An arginine sits at the heart of this site, its positive charge offering a binder something to grip amid largely oily surroundings. It belongs to an anti-sigma factor antagonist from Streptosporangiaceae, a member of a protein class that helps switch on bacterial genes by tying up anti-sigma factors. The binder is an antibody Fv, with heavy chain HC and light chain LC. Every structure and every effect on binding described here is computed; none is a laboratory measurement.

Target sequence: MTSQRQHLPVLAVSATLRDGVSIIHVAGELDLATAPTLRRHLRAATLPSAPPVLIVDVREVSFCDSVGLSELVLALHRSQTGGQRPMLSGQHRSLERPLYRTGLHNAFERHASCDAALRQVGVEAD
Starting binder, HC then LC: VH: EVQLQQSGAELVRPGALVKLSCKASGFTVIYVFIHWVKQRPEQGLEWIGWILLFLDNTIYDPRFRGKASITADTSSNTAYLQLSSLTSEDAAVYYCATGLDLINDELDYWGQGTTLTVSA VL: DIQMTQSPSSLFASLGGKVTITCKASQDIFNYLAWFQHKPGKGPRLLIHYANELQPGIPSRFSGSGSGRDYSFSISNLEPEDIATYYCLQTNPYDTFGGGTKLEIK

Predicted structure:
């Protein structure tokens, strides 16, 4: 007799590597409980061996509190100081004010979609 | 526990420069907004600006550009407000404040205030 | 740059009464408005954030309402400890205090 508990992920993070581009897709909730998962993926995407362009796609983020935002902002900052070209794509209204208030709206490239970001750097969208 | 400890009262002459400090404990200043606020009895509270150190970003109210300079130091966990070319209009109590929150930065933590007196 | 107009600049009220203070922004601030109490010799105390959300430990006789550009703050069942100056603060995207309202009990 086996008992199986289904665990539904509150946050899903996946990576896609293209020529010169690392794309990190973030879906779900960014908060205290999910911050370690996001931190792990974004740290990997900002290592010295990572591609020179980083796109963080947040179109499917459904909730973000200050802990989740701090992780995202720290990763973009780490990317920039490490010599990458960080881009944020797909931000919705709930993230717009924090980005504007922090000054990040001028600090990092922002695109309406991941495809738009890819076109900006000359990489064909899949 | 979160605390903001400000430097002691200052008495300065017109035209001088002063640097006020705000030492944080219970959190690191690098990852939060640190605000400075001026309080005069008849003018009320006036927001001076904030610093967000890890982005090397500082924003000022237009009335304080050229007057105020906000900096911070990670090694001492301290924020600073520098005021230049002091006049009697700069005599006030100055507060540092933070909300510890990048999204809901609501200034619920305040230093005790530093009184600045400007006299000939 | 957002301007905040707070009215009235001073109020006289009776113990047990109710007062209402208003703040008007020069543009929509999307409920990013806080209310503070400031007493002499102390730092400001946050009472209400996001226009109508009461801080933990603040009595329910304090309330806030409004949206868009127009916001209100009320104190009901006034007590002697409510003598203070009250300020609104908008935080979208940067910060602007209202001019303040000095509350006195007569």

Numbers run sequentially along each chain, so they are not standard antibody numbers. Residues given without HC or LC belong to the target. The arginine is R101, which forms salt bridges with HC D105 and LC D95 in the starting model. Around it lie R97, Y100 and T102. An oilier patch includes L69, V73, L74 and L104, and the loop residues C64 and D65 lead into S66. The starting binder is the first current lead.

Problem: Could I trouble you to assess whether HC F54->L with LC N92->G turns this binder into a better or a worse one? HC F54 packs against L74, while LC N92 makes only slight contact with R97.

Solution: A better binder, by prediction, and both replacements are carried forward. HC L54 now packs against S70, and the backbone of LC G92 hydrogen-bonds to R101. HC E106 gains a salt bridge with R97, though HC N57 loses its hydrogen bond to the backbone of T102. Leucine is smaller than phenylalanine yet still oily, which may suit this spot, but the trial cannot divide the credit between the two replacements.

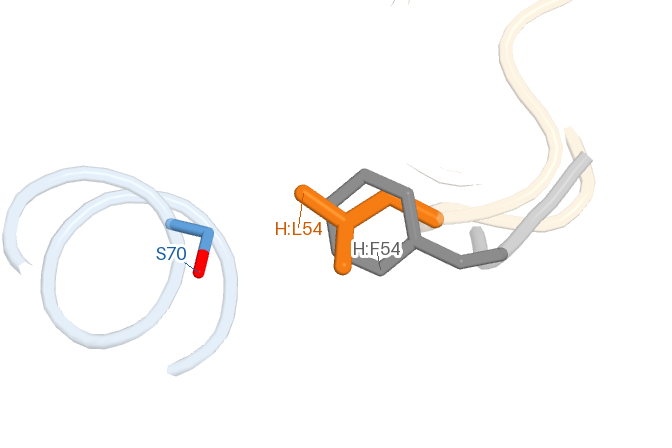
HC F54->L beside S70, with the old side chain in gray, the new one in orange and the target in blue. Each close-up shows one of several predicted models, with close polar atoms joined by dashes; some don't hold up in repeat predictions, and the text doesn't count them.

Problem: Is binding to the target preserved in the HC N57->K variant? In the current lead, HC N57 has no steady contact with the target.

Solution: Preserved and improved, the model predicts, so HC K57 joins the current lead. Its side chain hydrogen-bonds to the backbone of T102. This is a single replacement, so the predicted gain belongs to it. Lysine's greater length probably lets it reach a partner that asparagine no longer holds.

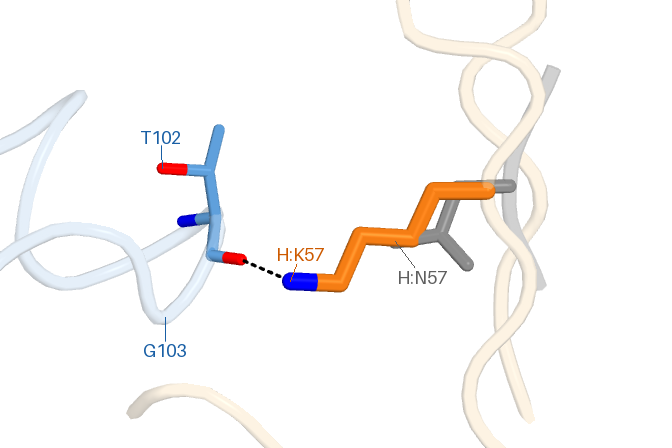
HC N57->K near T102 and G103.

Problem: Categorise the combination of HC Y31->L, HC D101->N, HC L102->A and LC T91->I: affinity-enhancing, affinity-reducing or affinity-neutral. HC Y31 packs against S70, HC D101 hydrogen-bonds to S66, and HC L102 packs against L69 and S70. LC T91 hydrogen-bonds to R97 through both backbone and side chain, and packs against R101.

Solution: Strongly affinity-reducing, by prediction; the current lead stands. The variant has no reliable modelled pose, so its new contacts cannot be read. Isoleucine cannot make the side-chain hydrogen bond that threonine makes, which may contribute, but four replacements arrive together and none can be singled out.

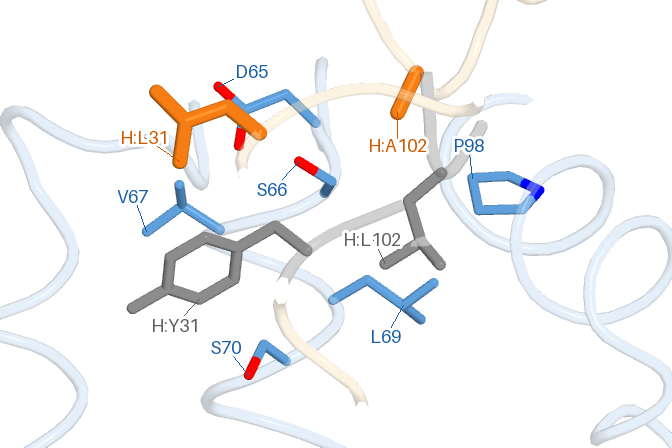
HC L102->A and HC Y31->L in the region of S66, L69 and S70.

Problem: Does the set HC F33->V, HC L52->I, HC L102->M and HC L107->Y strengthen or weaken the complex with the target? HC F33 packs against R101 and T102, and HC L102 against L69 and S70. HC L52 has a marginal contact with T102, and HC L107 another with R101.

Solution: It is predicted to weaken it, and the current lead is kept. HC V33 has no steady contact, HC I52 only grazes S66 and S70, and HC Y107 touches R101 as lightly as before. HC M102 packs against D65, S66 and L69. The whole pose shifts, and HC L55 loses its packing on L74 and its backbone hydrogen bond to H77. Valine's smaller size may explain the contact lost at position 33, but the overall result belongs to the set.

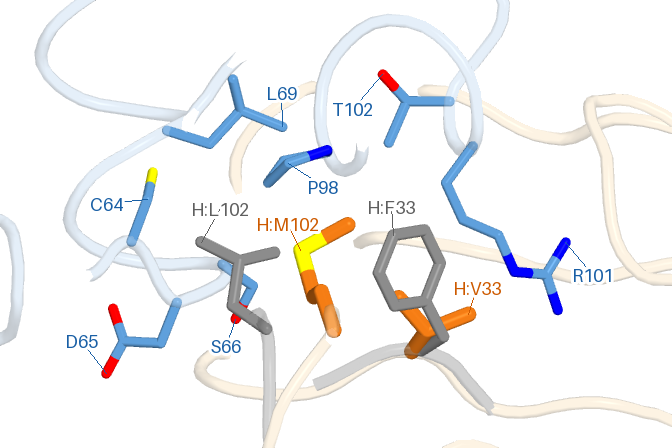
HC L102->M and HC F33->V, with target residues including S66, L69, R101 and T102.

Problem: I hope you don't mind my asking, but does HC L52->R reduce how well the binder holds onto the target? HC L52 makes only a light contact with T102.

Solution: Yes, the predicted hold is greatly reduced, and HC L52 stays. The arginine does find a partner: it hydrogen-bonds to S66 and packs against it. Meanwhile HC L55 loses its packing on V73 and its backbone hydrogen bond to H77. A likely reading is that a large, charged side chain disturbs its oily neighbors more than one new polar contact repays.

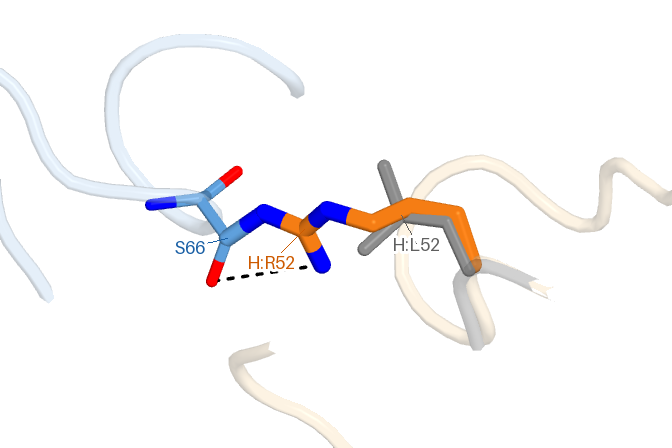
HC L52->R beside S66.

Problem: If HC W50->L, HC L52->V, HC L54->P and LC T91->V were made together, would you call the result a stronger or weaker binder? HC W50 packs against T102, HC L52 lightly touches the same residue, and HC L54 packs against S70. LC T91 holds R97 by backbone and side-chain hydrogen bonds and packs against R101.

Solution: Much weaker, according to the prediction; none of the four is kept. No trustworthy pose emerges, so the contacts offer no explanation. Losing tryptophan's aromatic bulk may matter, but nothing here isolates it.

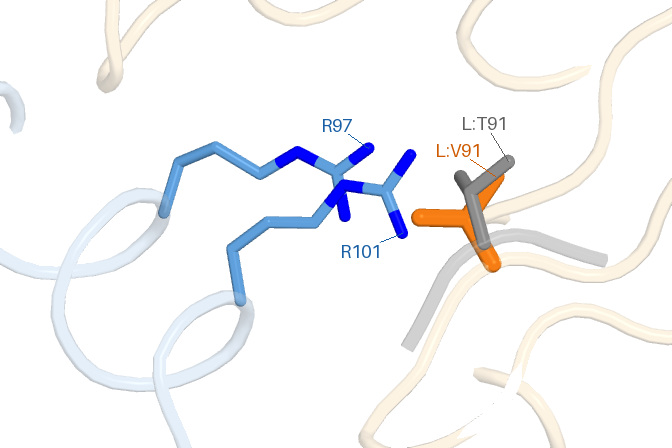
LC T91->V near R97 and R101.

Problem: Could I trouble you to assess whether HC Y31->N makes a better or a worse binder? HC Y31 packs against S70.

Solution: Neither; it is predicted to stay comparable, and the current lead keeps its tyrosine. HC N31 hydrogen-bonds to S70 instead of packing against it. One modest contact appears to stand in for another, as might be expected when a small polar side chain meets a serine.

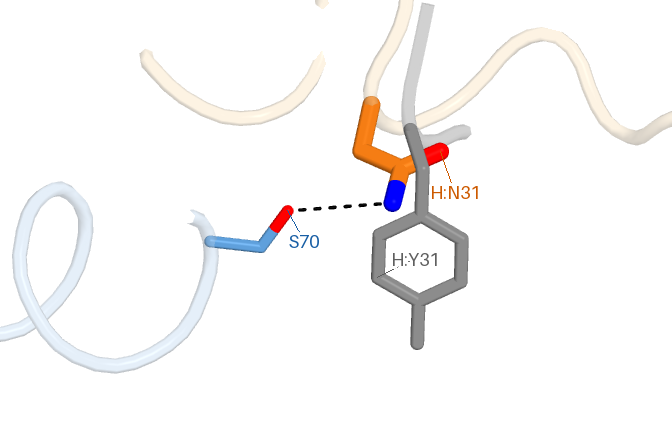
HC Y31->N beside S70.

Problem: Is binding preserved when HC H35->D, HC L52->T, HC L102->Y and LC Y32->L are combined? HC H35 and HC L52 make only faint contacts, with R101 and T102 respectively. HC L102 packs against L69 and S70, and LC Y32 against R97 and Y100.

Solution: No, predicted binding is sharply reduced, and the current lead is unchanged. Without a dependable pose, the new contacts are unknown. Two oily leucines give way to side chains bearing hydroxyl groups, which may suit the site less well, but the cause remains unresolved.

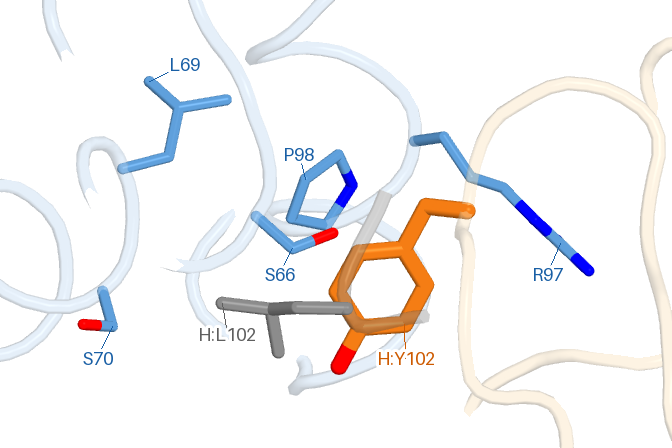
HC L102->Y, with S66, L69, S70, R97 and P98.

Problem: Categorise HC F33->H, HC L55->I, HC I103->F and LC P93->N, made together: affinity-enhancing, affinity-reducing or affinity-neutral. HC F33 packs against R101 and T102, HC I103 against D65, S66 and L69, and LC P93 against Y100 and G103. HC L55 packs against V73, L74, H77 and T102, and its backbone hydrogen-bonds to H77.

Solution: Affinity-enhancing, by prediction, and all four enter the current lead. HC F103 packs more widely, against C64, D65, S66, L69, L95 and P98. The side chain of HC H33 hydrogen-bonds to the backbone of R101 while still packing there. HC I55 packs against V73, H77 and L104 and keeps its backbone bond to H77; LC N93 stays on Y100. HC K57 now packs against G103, having lost its bond to T102. Phenylalanine's larger aromatic surface plausibly helps, though the gain belongs to the group.

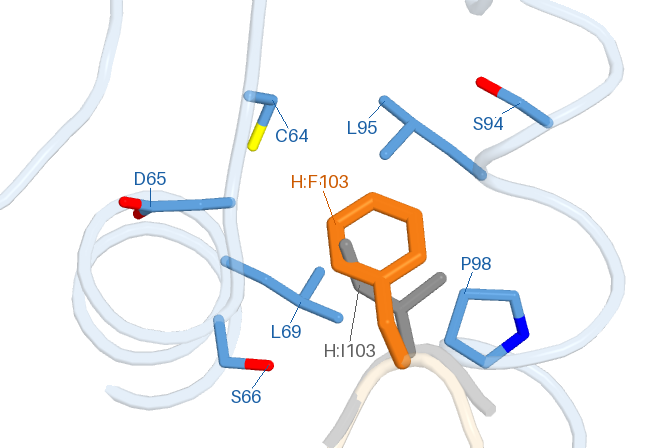
HC I103->F among C64, D65, S66, L69, S94, L95 and P98.

Problem: Does pairing HC Y31->R with HC L52->V strengthen or weaken the complex? HC Y31 packs against S70, and HC L52 now packs properly against T102.

Solution: It weakens it greatly, the model predicts; neither replacement is kept. HC R31 both packs against S70 and hydrogen-bonds to it, but HC V52 has no steady contact. Elsewhere HC L54 loses V73, HC D101 loses its hydrogen bond to S66, and HC F103 loses L95. Valine is shorter than leucine, which may explain the lost contact with T102, but the trial does not separate the two effects.

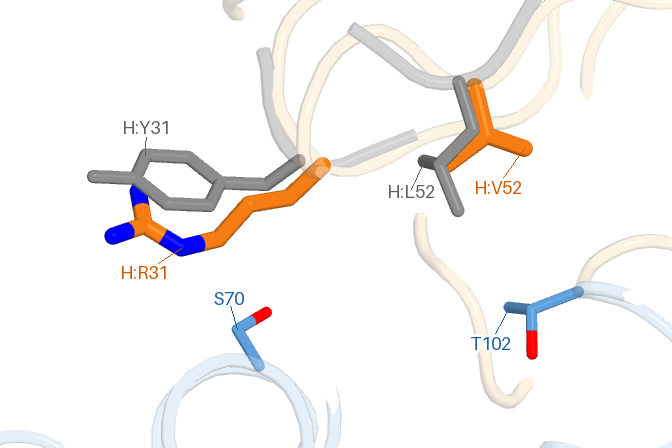
HC Y31->R and HC L52->V, with S70 and T102.

Problem: I hope you don't mind my asking, but do HC L52->M, HC L54->I, HC D101->E and LC T91->N together reduce the binder's hold? HC L52 packs against T102, HC L54 against S70 and V73, and HC D101 hydrogen-bonds to S66. LC T91 bonds to R97 by backbone and side chain and packs against R101.

Solution: Yes, the hold is predicted to fall a long way, and the current lead remains. These are fairly conservative replacements, yet no reliable pose results. The interface may be sensitive to side-chain shape as well as chemical type, but the contacts cannot show which change matters.

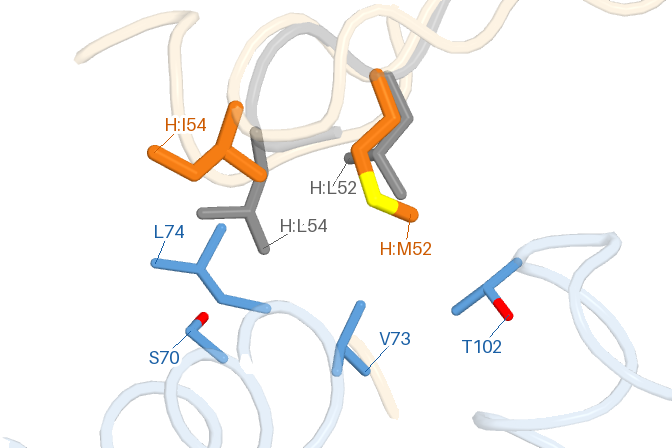
HC L54->I and HC L52->M near S70, V73, L74 and T102.

Problem: If HC L54->T were made, would you call the result a stronger or weaker binder? HC L54 packs against S70 and V73.

Solution: Much weaker, by prediction, so HC L54 is retained. The threonine side chain hydrogen-bonds to S66 and packs against it, and its backbone hydrogen-bonds to S70. The pose shifts, however: HC L52 trades T102 for S66, and HC I55 loses its packing on H77 and L104. Threonine is smaller and more polar than leucine, so it probably anchors the oily patch less well. Here the predicted loss does trace to one replacement.

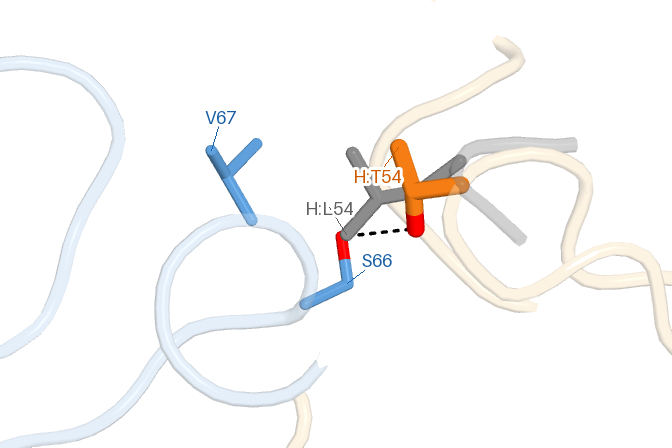
HC L54->T, with S66 and V67.

Problem: Could I trouble you to assess whether HC I30->T, HC H33->L, LC T91->S and LC N93->S give a better or a worse binder? HC I30 has no steady contact. HC H33 packs against R101 and hydrogen-bonds to its backbone, and LC N93 packs against Y100. LC T91 bonds to R97 by backbone and side chain and packs against R101.

Solution: A worse binder, the prediction says, and the current lead holds. HC L33 and LC S93 keep only weak contacts, with R101 and Y100 respectively. LC S91 retains both hydrogen bonds to R97 but no longer packs against R101, and LC G92 loses its backbone bond to that arginine. HC K57 gains side-chain bonds to the backbones of T102 and G103, evidently without compensating. Leucine cannot replace histidine's side-chain hydrogen bond, a possible factor among several.

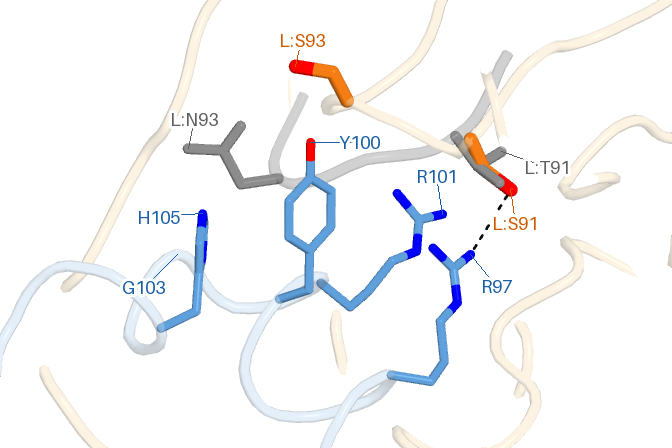
LC T91->S and LC N93->S, with R97, Y100, R101, G103 and H105.

Problem: Is binding to the target preserved in the HC F103->E variant? HC F103 packs against C64, D65, S66, L69, L95 and P98.

Solution: No, it is predicted to be severely reduced, and HC F103 stays. HC E103 packs only against L69. LC N93 also swaps Y100 for G103. A negative charge is probably a poor substitute for an aromatic ring in this largely oily pocket, and this single replacement isolates the predicted loss.

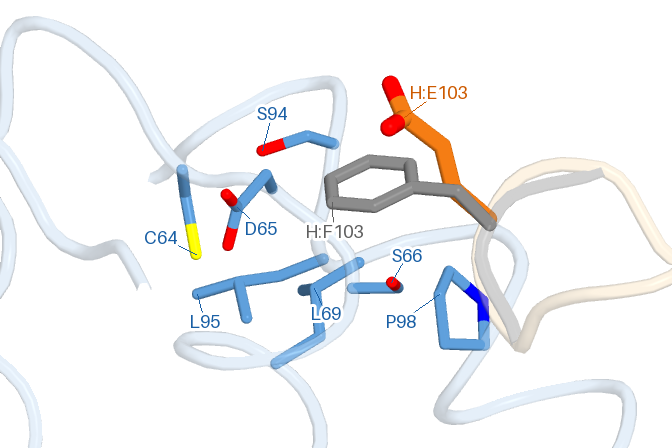
HC F103->E, with C64, D65, S66, L69, S94, L95 and P98.

The overall best is the current lead as it now stands, carrying HC F33->H, F54->L, L55->I, N57->K and I103->F with LC N92->G and P93->N. It is predicted to bind far better than the starting design.

Final binder, HC then LC: VH: EVQLQQSGAELVRPGALVKLSCKASGFTVIYVHIHWVKQRPEQGLEWIGWILLLIDKTIYDPRFRGKASITADTSSNTAYLQLSSLTSEDAAVYYCATGLDLFNDELDYWGQGTTLTVSA VL: DIQMTQSPSSLFASLGGKVTITCKASQDIFNYLAWFQHKPGKGPRLLIHYANELQPGIPSRFSGSGSGRDYSFSISNLEPEDIATYYCLQTGNYDTFGGGTKLEIK

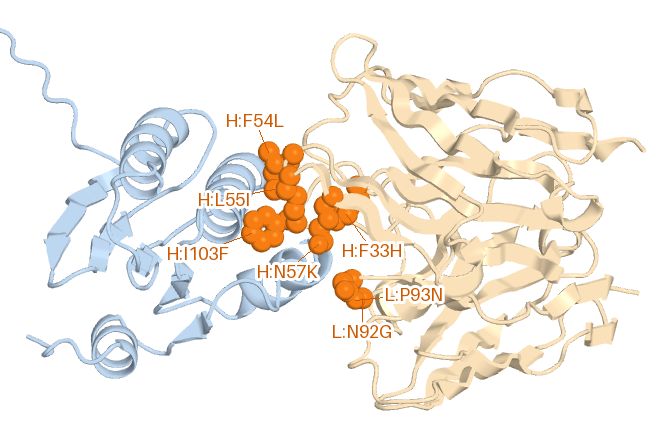
The whole final complex, target in pale blue and binder in pale orange, with side chains that differ from the start as orange spheres.

What does this target want from a binder? The predictions favor a broad aromatic side chain at HC 103, set against C64, L69, L95 and P98. Phenylalanine arrives there within a successful group, and glutamate alone is strongly disfavored. Leucine is favored at HC 52 and 54: arginine at 52 and threonine at 54 each fail alone, while other substitutes fail only in mixed sets. HC L102 also looks worth keeping, with the same doubt about mixed sets.

Around the arginines, the models favor polar contacts. HC D105 and LC D95 pair their negative charges with R101 in the final model, though neither is tested by replacement. LC T91 holds R97, and every set that changes it does worse, without proving it the cause. Histidine at HC 33 is a reasonable choice, supported only by grouped trials. Lysine at HC 57 has clearer support, since it helps alone. HC 31 tolerates asparagine, so it seems a less critical position.

The main things to avoid, on these predictions, are charge in the oily pocket and polar substitutes for the leucines at HC 52 and 54. A new hydrogen bond is no guarantee of a gain if the packing around it is lost.